# Side-chain recognition between a minibinder and a Streptomyces ATP/GTP-binding protein

The target was an ATP/GTP-binding protein from Streptomyces. Its site lay mainly on β-strands, where small and hydrophobic side chains were accompanied by a few charged ones.

Target sequence: MPMWMRAEPSPSTFGPVSASASAGAVTVTATARVTSVRWDMGDGTTVTCAGPGTRYTPDRGKSMSPDCGHRYTRVSDVGPDERYKGKATSTWTVGWEVPALGDSGTLTETRETPFTVRVVEVQVVNVAP

Starting binder, 64 residues: MPEREKKPKKALEKLAKVILIAVITLRAFRKEKKGGDDEEEEKKLKAILNKNIEDAWDDFKAAF

Computed backbone of the complex, before any changes:
């Protein structure tokens, strides 16, 4: 079962967002953005995506995502919860610069968001000859 | 209505201020650094300033 992973992008969910602070002639500018998302799919697979993913539409059918996808090879009904339990781990990166002093740096942190996926069995309909 | 956009920006402004203080403090310390033990003292100072930055970063992430 192909799955298209997507995180809806906005300044508050993916960035970029910027802010500054100053003392005299010294200004620090910091810019925060998500630089990657690691998807733990709950079946032992991880997928790392550099962007927010492509929105699925029904006309795509059973195709794989062009940039952020995973194919489940087993239905989830064999587990005790009948769902795969996954998590998305976003890496937030803040780049900061201090032009007056020639200083810069980065800070990274992660944020985890759990999710579940029910993968149902697709019944094979036998076509009578 | 910019309900949630102002909170993340304000939190990032606080982070920028904490970074500003850290950069100014380290620059002042390095200008006064003349002794042999200053490398170990600078390392301790960096750890304190980095913790302050990480605390402000946690506040920023909570604004999302």
């Amino acid at each position: 079962m192909p799955m298209w992973m997507r995180a809806e992008p906005s300044p508050s969910t993916f960035g970029p967002v910027s802010a500054s602070a100053s003392a005299g002639a010294v200004t620090v500018t910091a810019t925060a953005r998500v630089t990657s998302v690691r998807w733990d799919m709950g079946d032992g697979t991880t997928v790392t995506c550099a962007g927010p993913g492509t929105r699925y539409t029904p006309d795509r059918g059973k195709s794989m995502s062009p940039d952020c996808g995973h194919r489940y090879t087993r239905v989830s009904d064999v587990g005790p919860d009948e769902r795969y339990k996954g998590k998305a781990t976003s890496t937030w990166t803040v780049g900061w610069e201090v032009p007056a002093l020639g200083d810069s740096g980065t800070l990274t942190e992660t944020r985890e968001t759990p999710f579940t996926v029910r993968v149902v069995e697709v019944q094979v309909v036998n076509v009578a000859p | 209505m910019p309900e949630r956009e102002k909170k993340p920006k304000k939190a990032l402004e606080k982070l920028a201020k904490v970074i500003l203080i850290a950069v100014i403090t380290l620059r002042a310390f390095r200008k006064e650094k003349k002794g042999g033990d200053d490398e170990e003292e600078e390392k301790k100072l960096k750890a304190i300033l980095n913790k302050n930055i990480e605390d402000a970063w946690d506040d920023f992430k909570a604004a999302f």

The binder's first helix lay along target residues from V17 to A32 and reached V94, W96 and D103. Its second helix met the target around W92, L107 and E109. Each candidate carried one swap made in the reference, the best design up to that point. Every structure and effect described here came from computational prediction, not measurement.

## 1. L12->Y

The predicted effect of L12->Y on affinity was severely detrimental, and the starting design remained the reference. Leucine had nestled among target V17, S18, A19, A30 and A32. The tyrosine variant could not be placed reliably, but its hydroxyl may have been ill suited to this largely nonpolar patch.

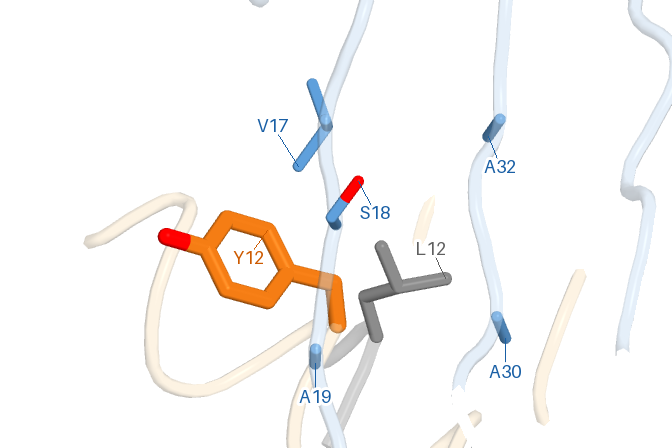
L12->Y, with the old side chain in gray, the new one in orange, and target V17, S18, A19, A30 and A32 in blue. In every panel, a dashed line is a polar contact in that particular model; the text counts only contacts that most of the models share.

## 2. L20->Q

The L20->Q variant was predicted to bind worse and was set aside. Leucine had covered target A21, S22, A23, V26 and V28, whereas glutamine gave no dependable model of the complex. One possible cost was a polar amide held close to the target's valines.

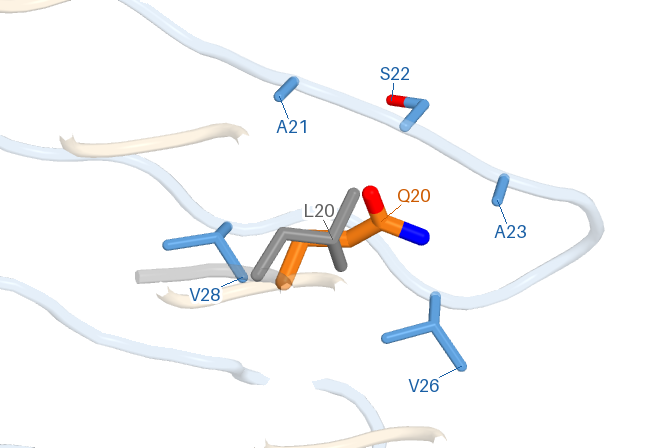
L20->Q beside target A21, S22, A23, V26 and V28.

## 3. P8->I

Checked in silico, P8->I looked like an upgrade, and it became the reference. Proline had only grazed target S12, while isoleucine rested against it. Since proline lacks the backbone NH used in helical hydrogen bonding, its removal may have mattered more than the closer contact.

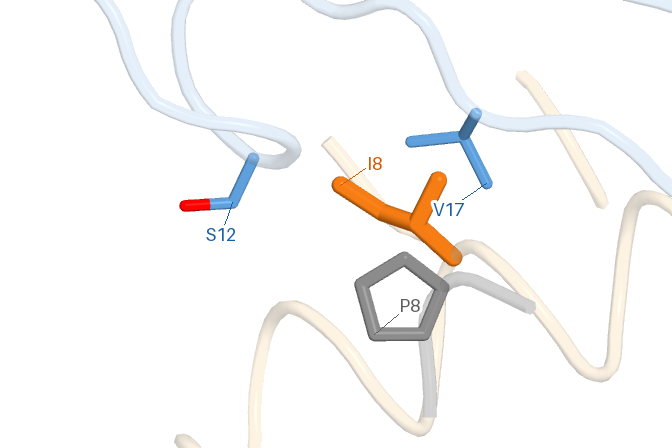
P8->I near target S12 and V17.

## 4. I8->V

With I8->V, predicted binding was essentially unchanged, so isoleucine stayed. Both side chains lay against target S12, suggesting that the extra carbon was dispensable. Elsewhere, the backbone of binder F64 gained a hydrogen bond to target R111, and binder K9 lost touch with target V17.

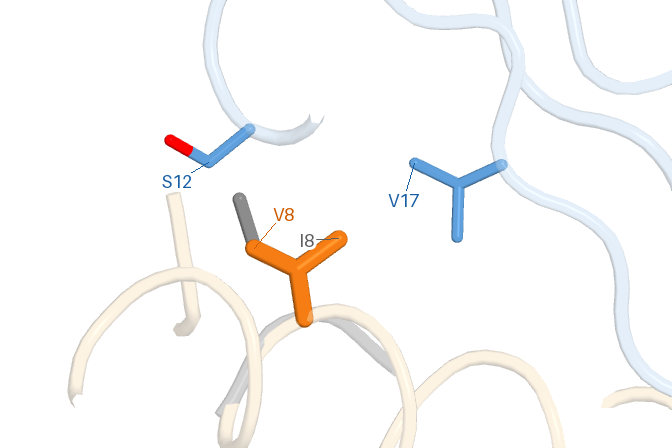
I8->V near target S12 and V17.

## 5. W57->R

W57->R made the binder superior to the reference in predicted binding and was carried forward. Tryptophan, on the second helix, had contacted target V94, L107, T108 and E109. Arginine retained L107, hydrogen-bonded to the T108 backbone and formed a salt bridge with E109.

Binder F60 also gained contact with target W92 and E109, while binder V23 left target L101. The benefit could have come from the polar bonds, or simply from removing a bulky ring and letting F60 settle.

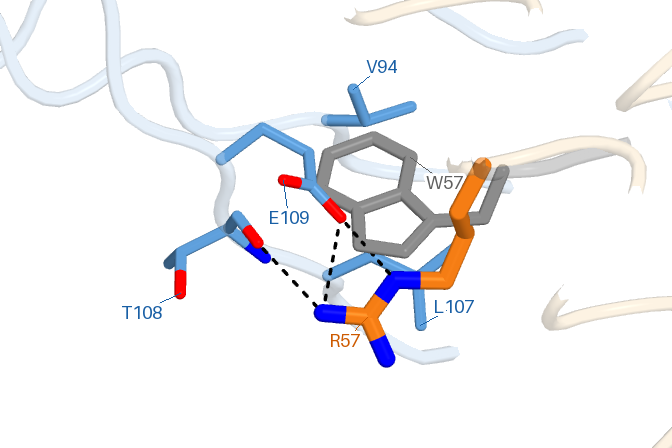
W57->R among target V94, L107, T108 and E109.

## 6. I19->L

For I19->L, no effect on affinity was expected, and the reference stood. Isoleucine had touched target V28 and W96, and leucine kept only W96. A similar hydrophobic side chain apparently sufficed despite its different branching.

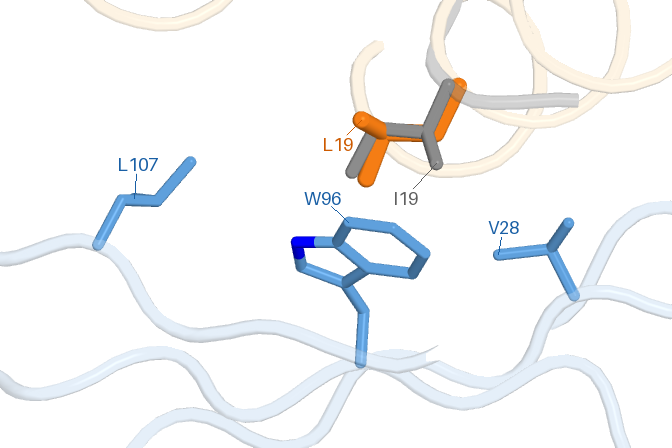
I19->L with target V28, W96 and L107.

## 7. L15->N

The L15->N variant was modelled as binding far worse and was dropped. Leucine had leaned on target L107 in the reference, and on V94 at the start. No trustworthy arrangement emerged with asparagine, which probably removed hydrophobic support and, as a poor helix former, may also have unsettled the first helix.

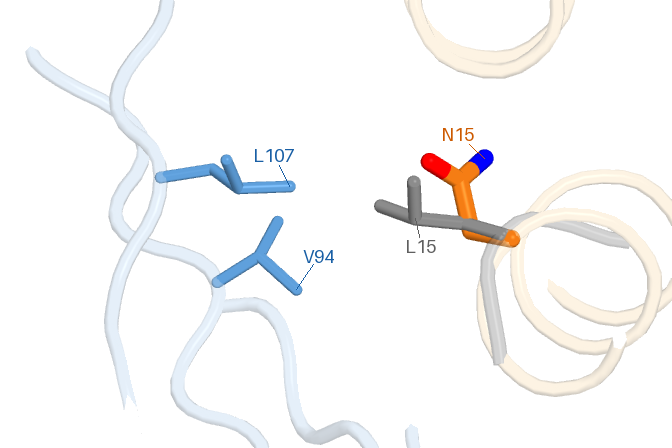
L15->N with target V94 and L107.

## 8. E5->D

In silico, E5->D looked like a wash, and glutamate was retained. Aspartate preserved the contact with target P11 and added hydrogen bonds to the backbone and side chain of target S12. Losses elsewhere may have offset these, as binder I8, L12 and F60 parted from target V17, V94 and E109, respectively.

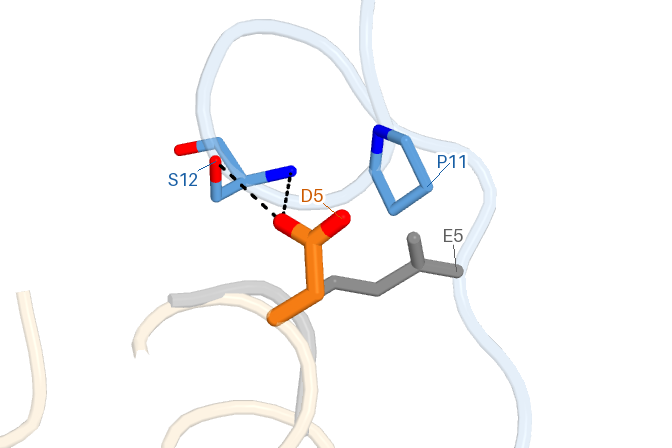
E5->D beside target P11 and S12.

## 9. L20->R

The L20->R variant was about unchanged in computed binding and was not adopted. Arginine kept leucine's contacts with target S22, A23 and V28, gave up A21 and V26, and hydrogen-bonded to the S22 backbone. Its longer aliphatic stem may explain why it was tolerated where glutamine, in an earlier reference, was not.

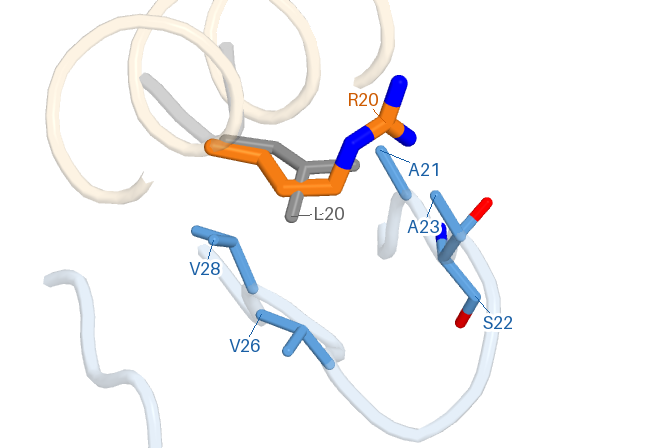
L20->R beside target A21, S22, A23, V26 and V28.

## 10. F64->I

F64->I yielded a binder predicted to be superior to the reference, which it replaced. The terminal phenylalanine had contacted target W92 and R111. Isoleucine held both, reached E109 and hydrogen-bonded to R111 through its own backbone. Binder R4 also gained a hydrogen bond to the backbone of target S12. The smaller side chain perhaps let the chain end sit more snugly.

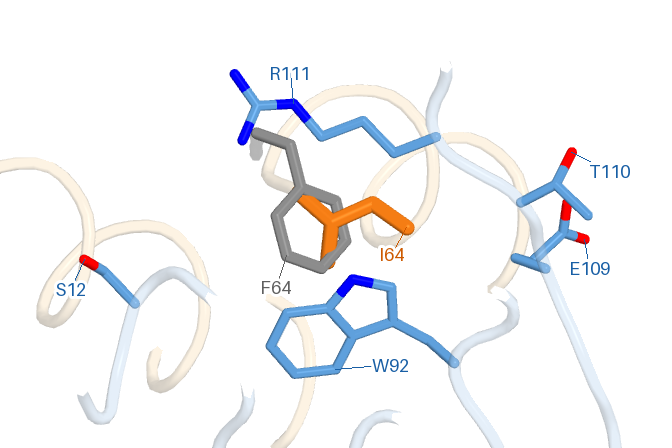
F64->I with target S12, W92, E109, T110 and R111.

## 11. K9->L

The expected effect of K9->L on affinity was negligible, so lysine remained. Leucine maintained the contact with target V17 but could not reproduce lysine's hydrogen bond to the S18 backbone. That bond seemed to contribute little, although a new contact between binder I24 and target V26 may have compensated.

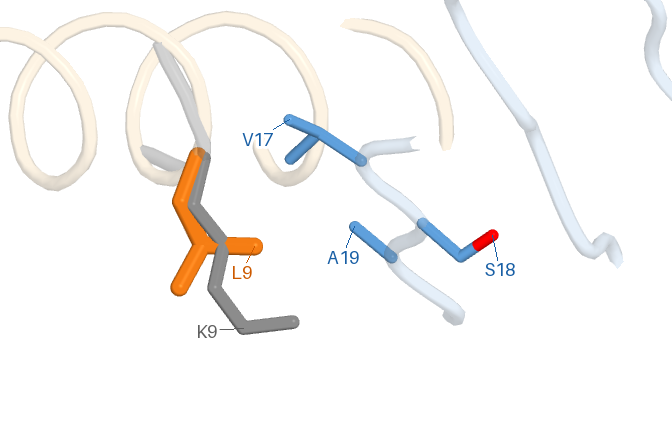
K9->L along target V17, S18 and A19.

## 12. L20->I

The L20->I variant bound no differently in the prediction, and leucine was kept. Isoleucine still covered target A21, A23, V26 and V28, exchanging S22 for V98. Neighbouring contacts shifted, but either isomer appeared able to supply the nonpolar surface this patch favored.

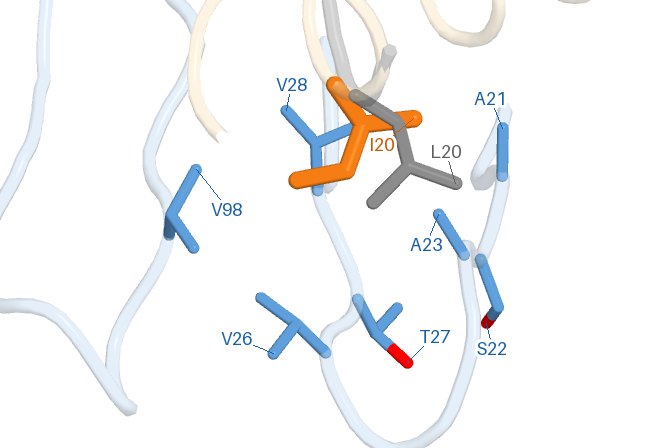
L20->I among target A21, S22, A23, V26, V28 and V98.

## 13. R57->A

Assessed computationally, R57->A looked like an even trade, leaving the reference in place. Alanine still touched target L107 but lost the hydrogen bond to T108 and the salt bridge with E109. This suggested that the earlier gain at this position owed more to removing tryptophan than to arginine's polar bonds.

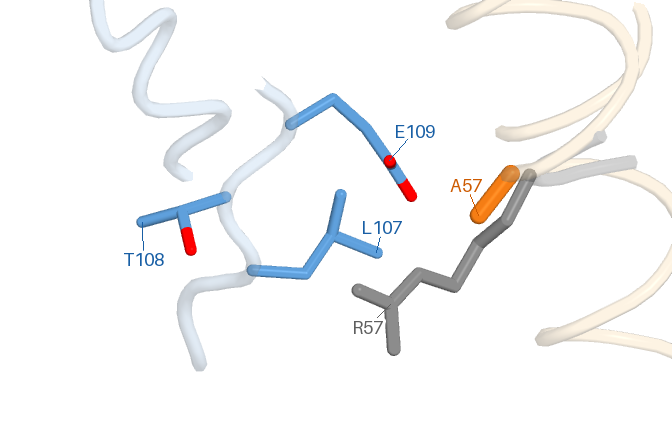
R57->A beside target L107, T108 and E109.

## 14. R27->H

After R27->H, modelled binding was much the same, and arginine stayed. Histidine remained against target L101, without arginine's hydrogen bond to that backbone or its salt bridge with D103. Nonpolar contacts may have made up the difference, since binder V23 now met target W96 and V98, and binder I24 met target V26.

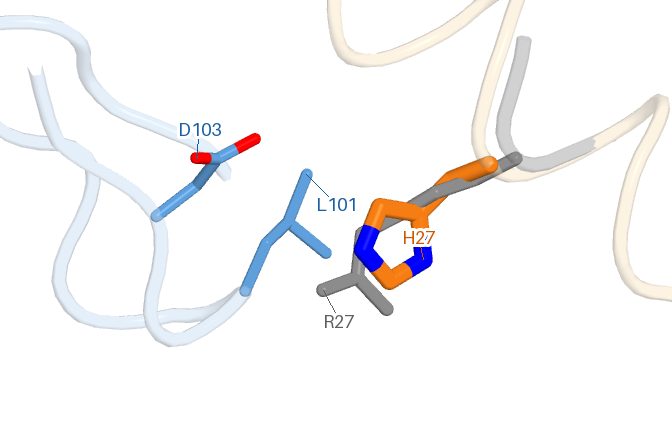
R27->H near target L101 and D103.

## 15. E5->Q

E5->Q left predicted binding on par with the reference and was not carried forward. Glutamine lay against target P11 as glutamate had, implying that this contact did not depend on a negative charge.

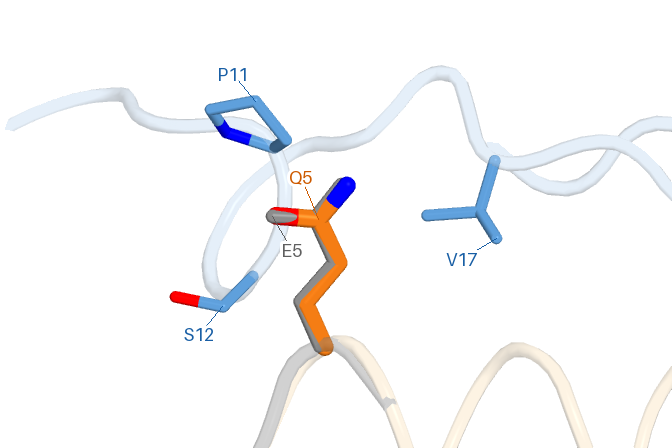
E5->Q near target P11, S12 and V17.

## 16. L12->F

For L12->F, the computed effect on affinity was neutral, and the reference held. Phenylalanine kept leucine's contacts with target V17, S18, A32 and V94 and extended to A19, A30 and T31, while binder A16, I19 and F60 lost some packing. Tolerance of this ring pointed to the hydroxyl as tyrosine's liability, although the two swaps were made in different references.

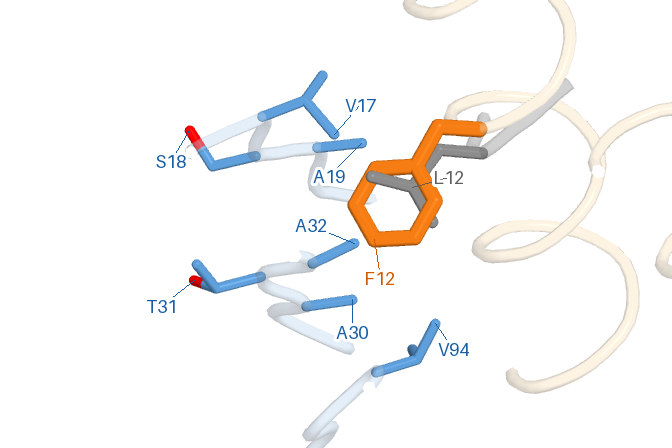
L12->F among target V17, S18, A19, A30, T31, A32 and V94.

## 17. I8->N

Checked in silico, I8->N appeared neither better nor worse, so isoleucine remained. Asparagine replaced packing against target S12 and V17 with a hydrogen bond to the S12 backbone. The similar showing of isoleucine, valine and asparagine supported the idea that losing proline was what had counted.

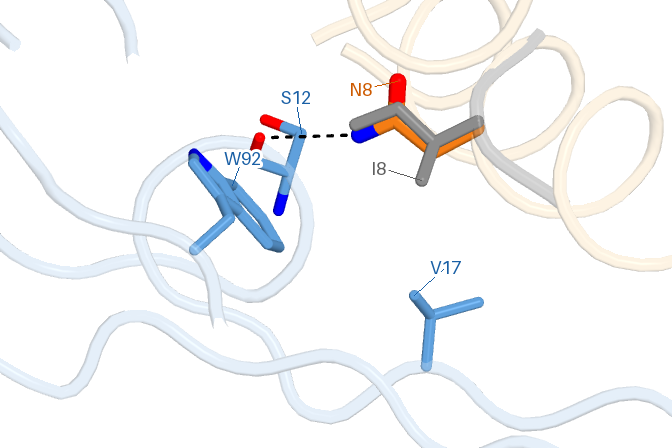
I8->N with target S12, V17 and W92.

## 18. R4->V

The R4->V variant was effectively unchanged in predicted binding and was not retained. Valine still touched target S12, but gave up arginine's hydrogen bond to that backbone. It also removed a positive charge from near target R111, so the loss and the relief may have cancelled.

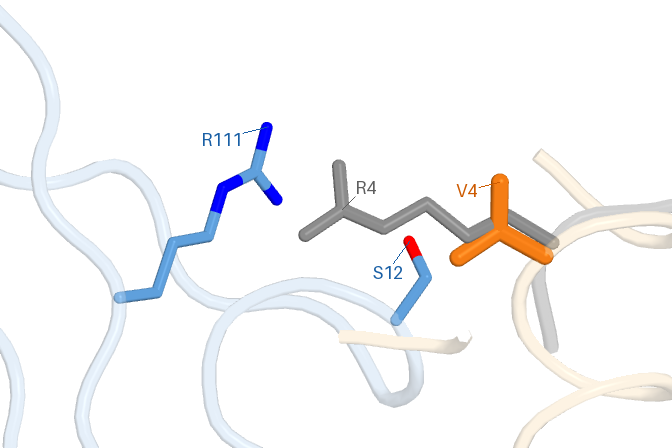
R4->V near target S12 and R111.

## 19. N52->D

With N52->D, the binder was expected to bind on par with the reference, and asparagine was kept. Neither side chain made a lasting target contact from this position on the second helix, which plausibly explained the indifference.

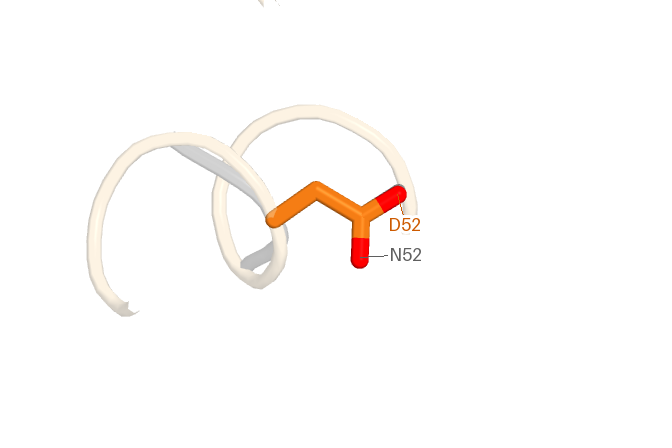
N52->D, with no target residue close enough to be drawn.

## The final design and the target's preferences

The best design combined P8->I, W57->R and F64->I. Its interface was modelled with confidence, and its predicted binding was far better than that of the start.

Final sequence: MPEREKKIKKALEKLAKVILIAVITLRAFRKEKKGGDDEEEEKKLKAILNKNIEDARDDFKAAI

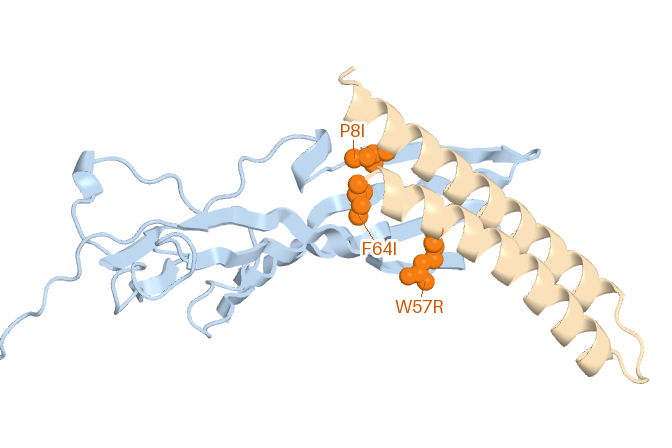
The final complex, with the target in pale blue, the binder in pale orange and the side chains that differ from the start as orange spheres.

The predictions favored a hydrophobic face on the binder's first helix, formed by positions 12, 15, 19 and 20 and laid across the target's strands. Position 12 accepted leucine or phenylalanine, position 15 favored leucine over asparagine, and positions 19 and 20 took leucine or isoleucine, with arginine also tolerated at 20. The residues to avoid were tyrosine at 12, asparagine at 15 and, less severely, glutamine at 20.

Around target W92, L107 and E109, the favored arrangement had arginine or alanine in place of tryptophan at binder position 57, and isoleucine in place of phenylalanine at 64. Binder F60 and K61 also contacted this region but were never varied. Near the beginning of the first helix, position 8 did better without proline.

Individual hydrogen bonds and salt bridges from binder positions 4, 9, 27 and 57 could each be given up at little computed cost. Overall, the predictions favored well-fitted nonpolar side chains on regular helices over additional polar bonds.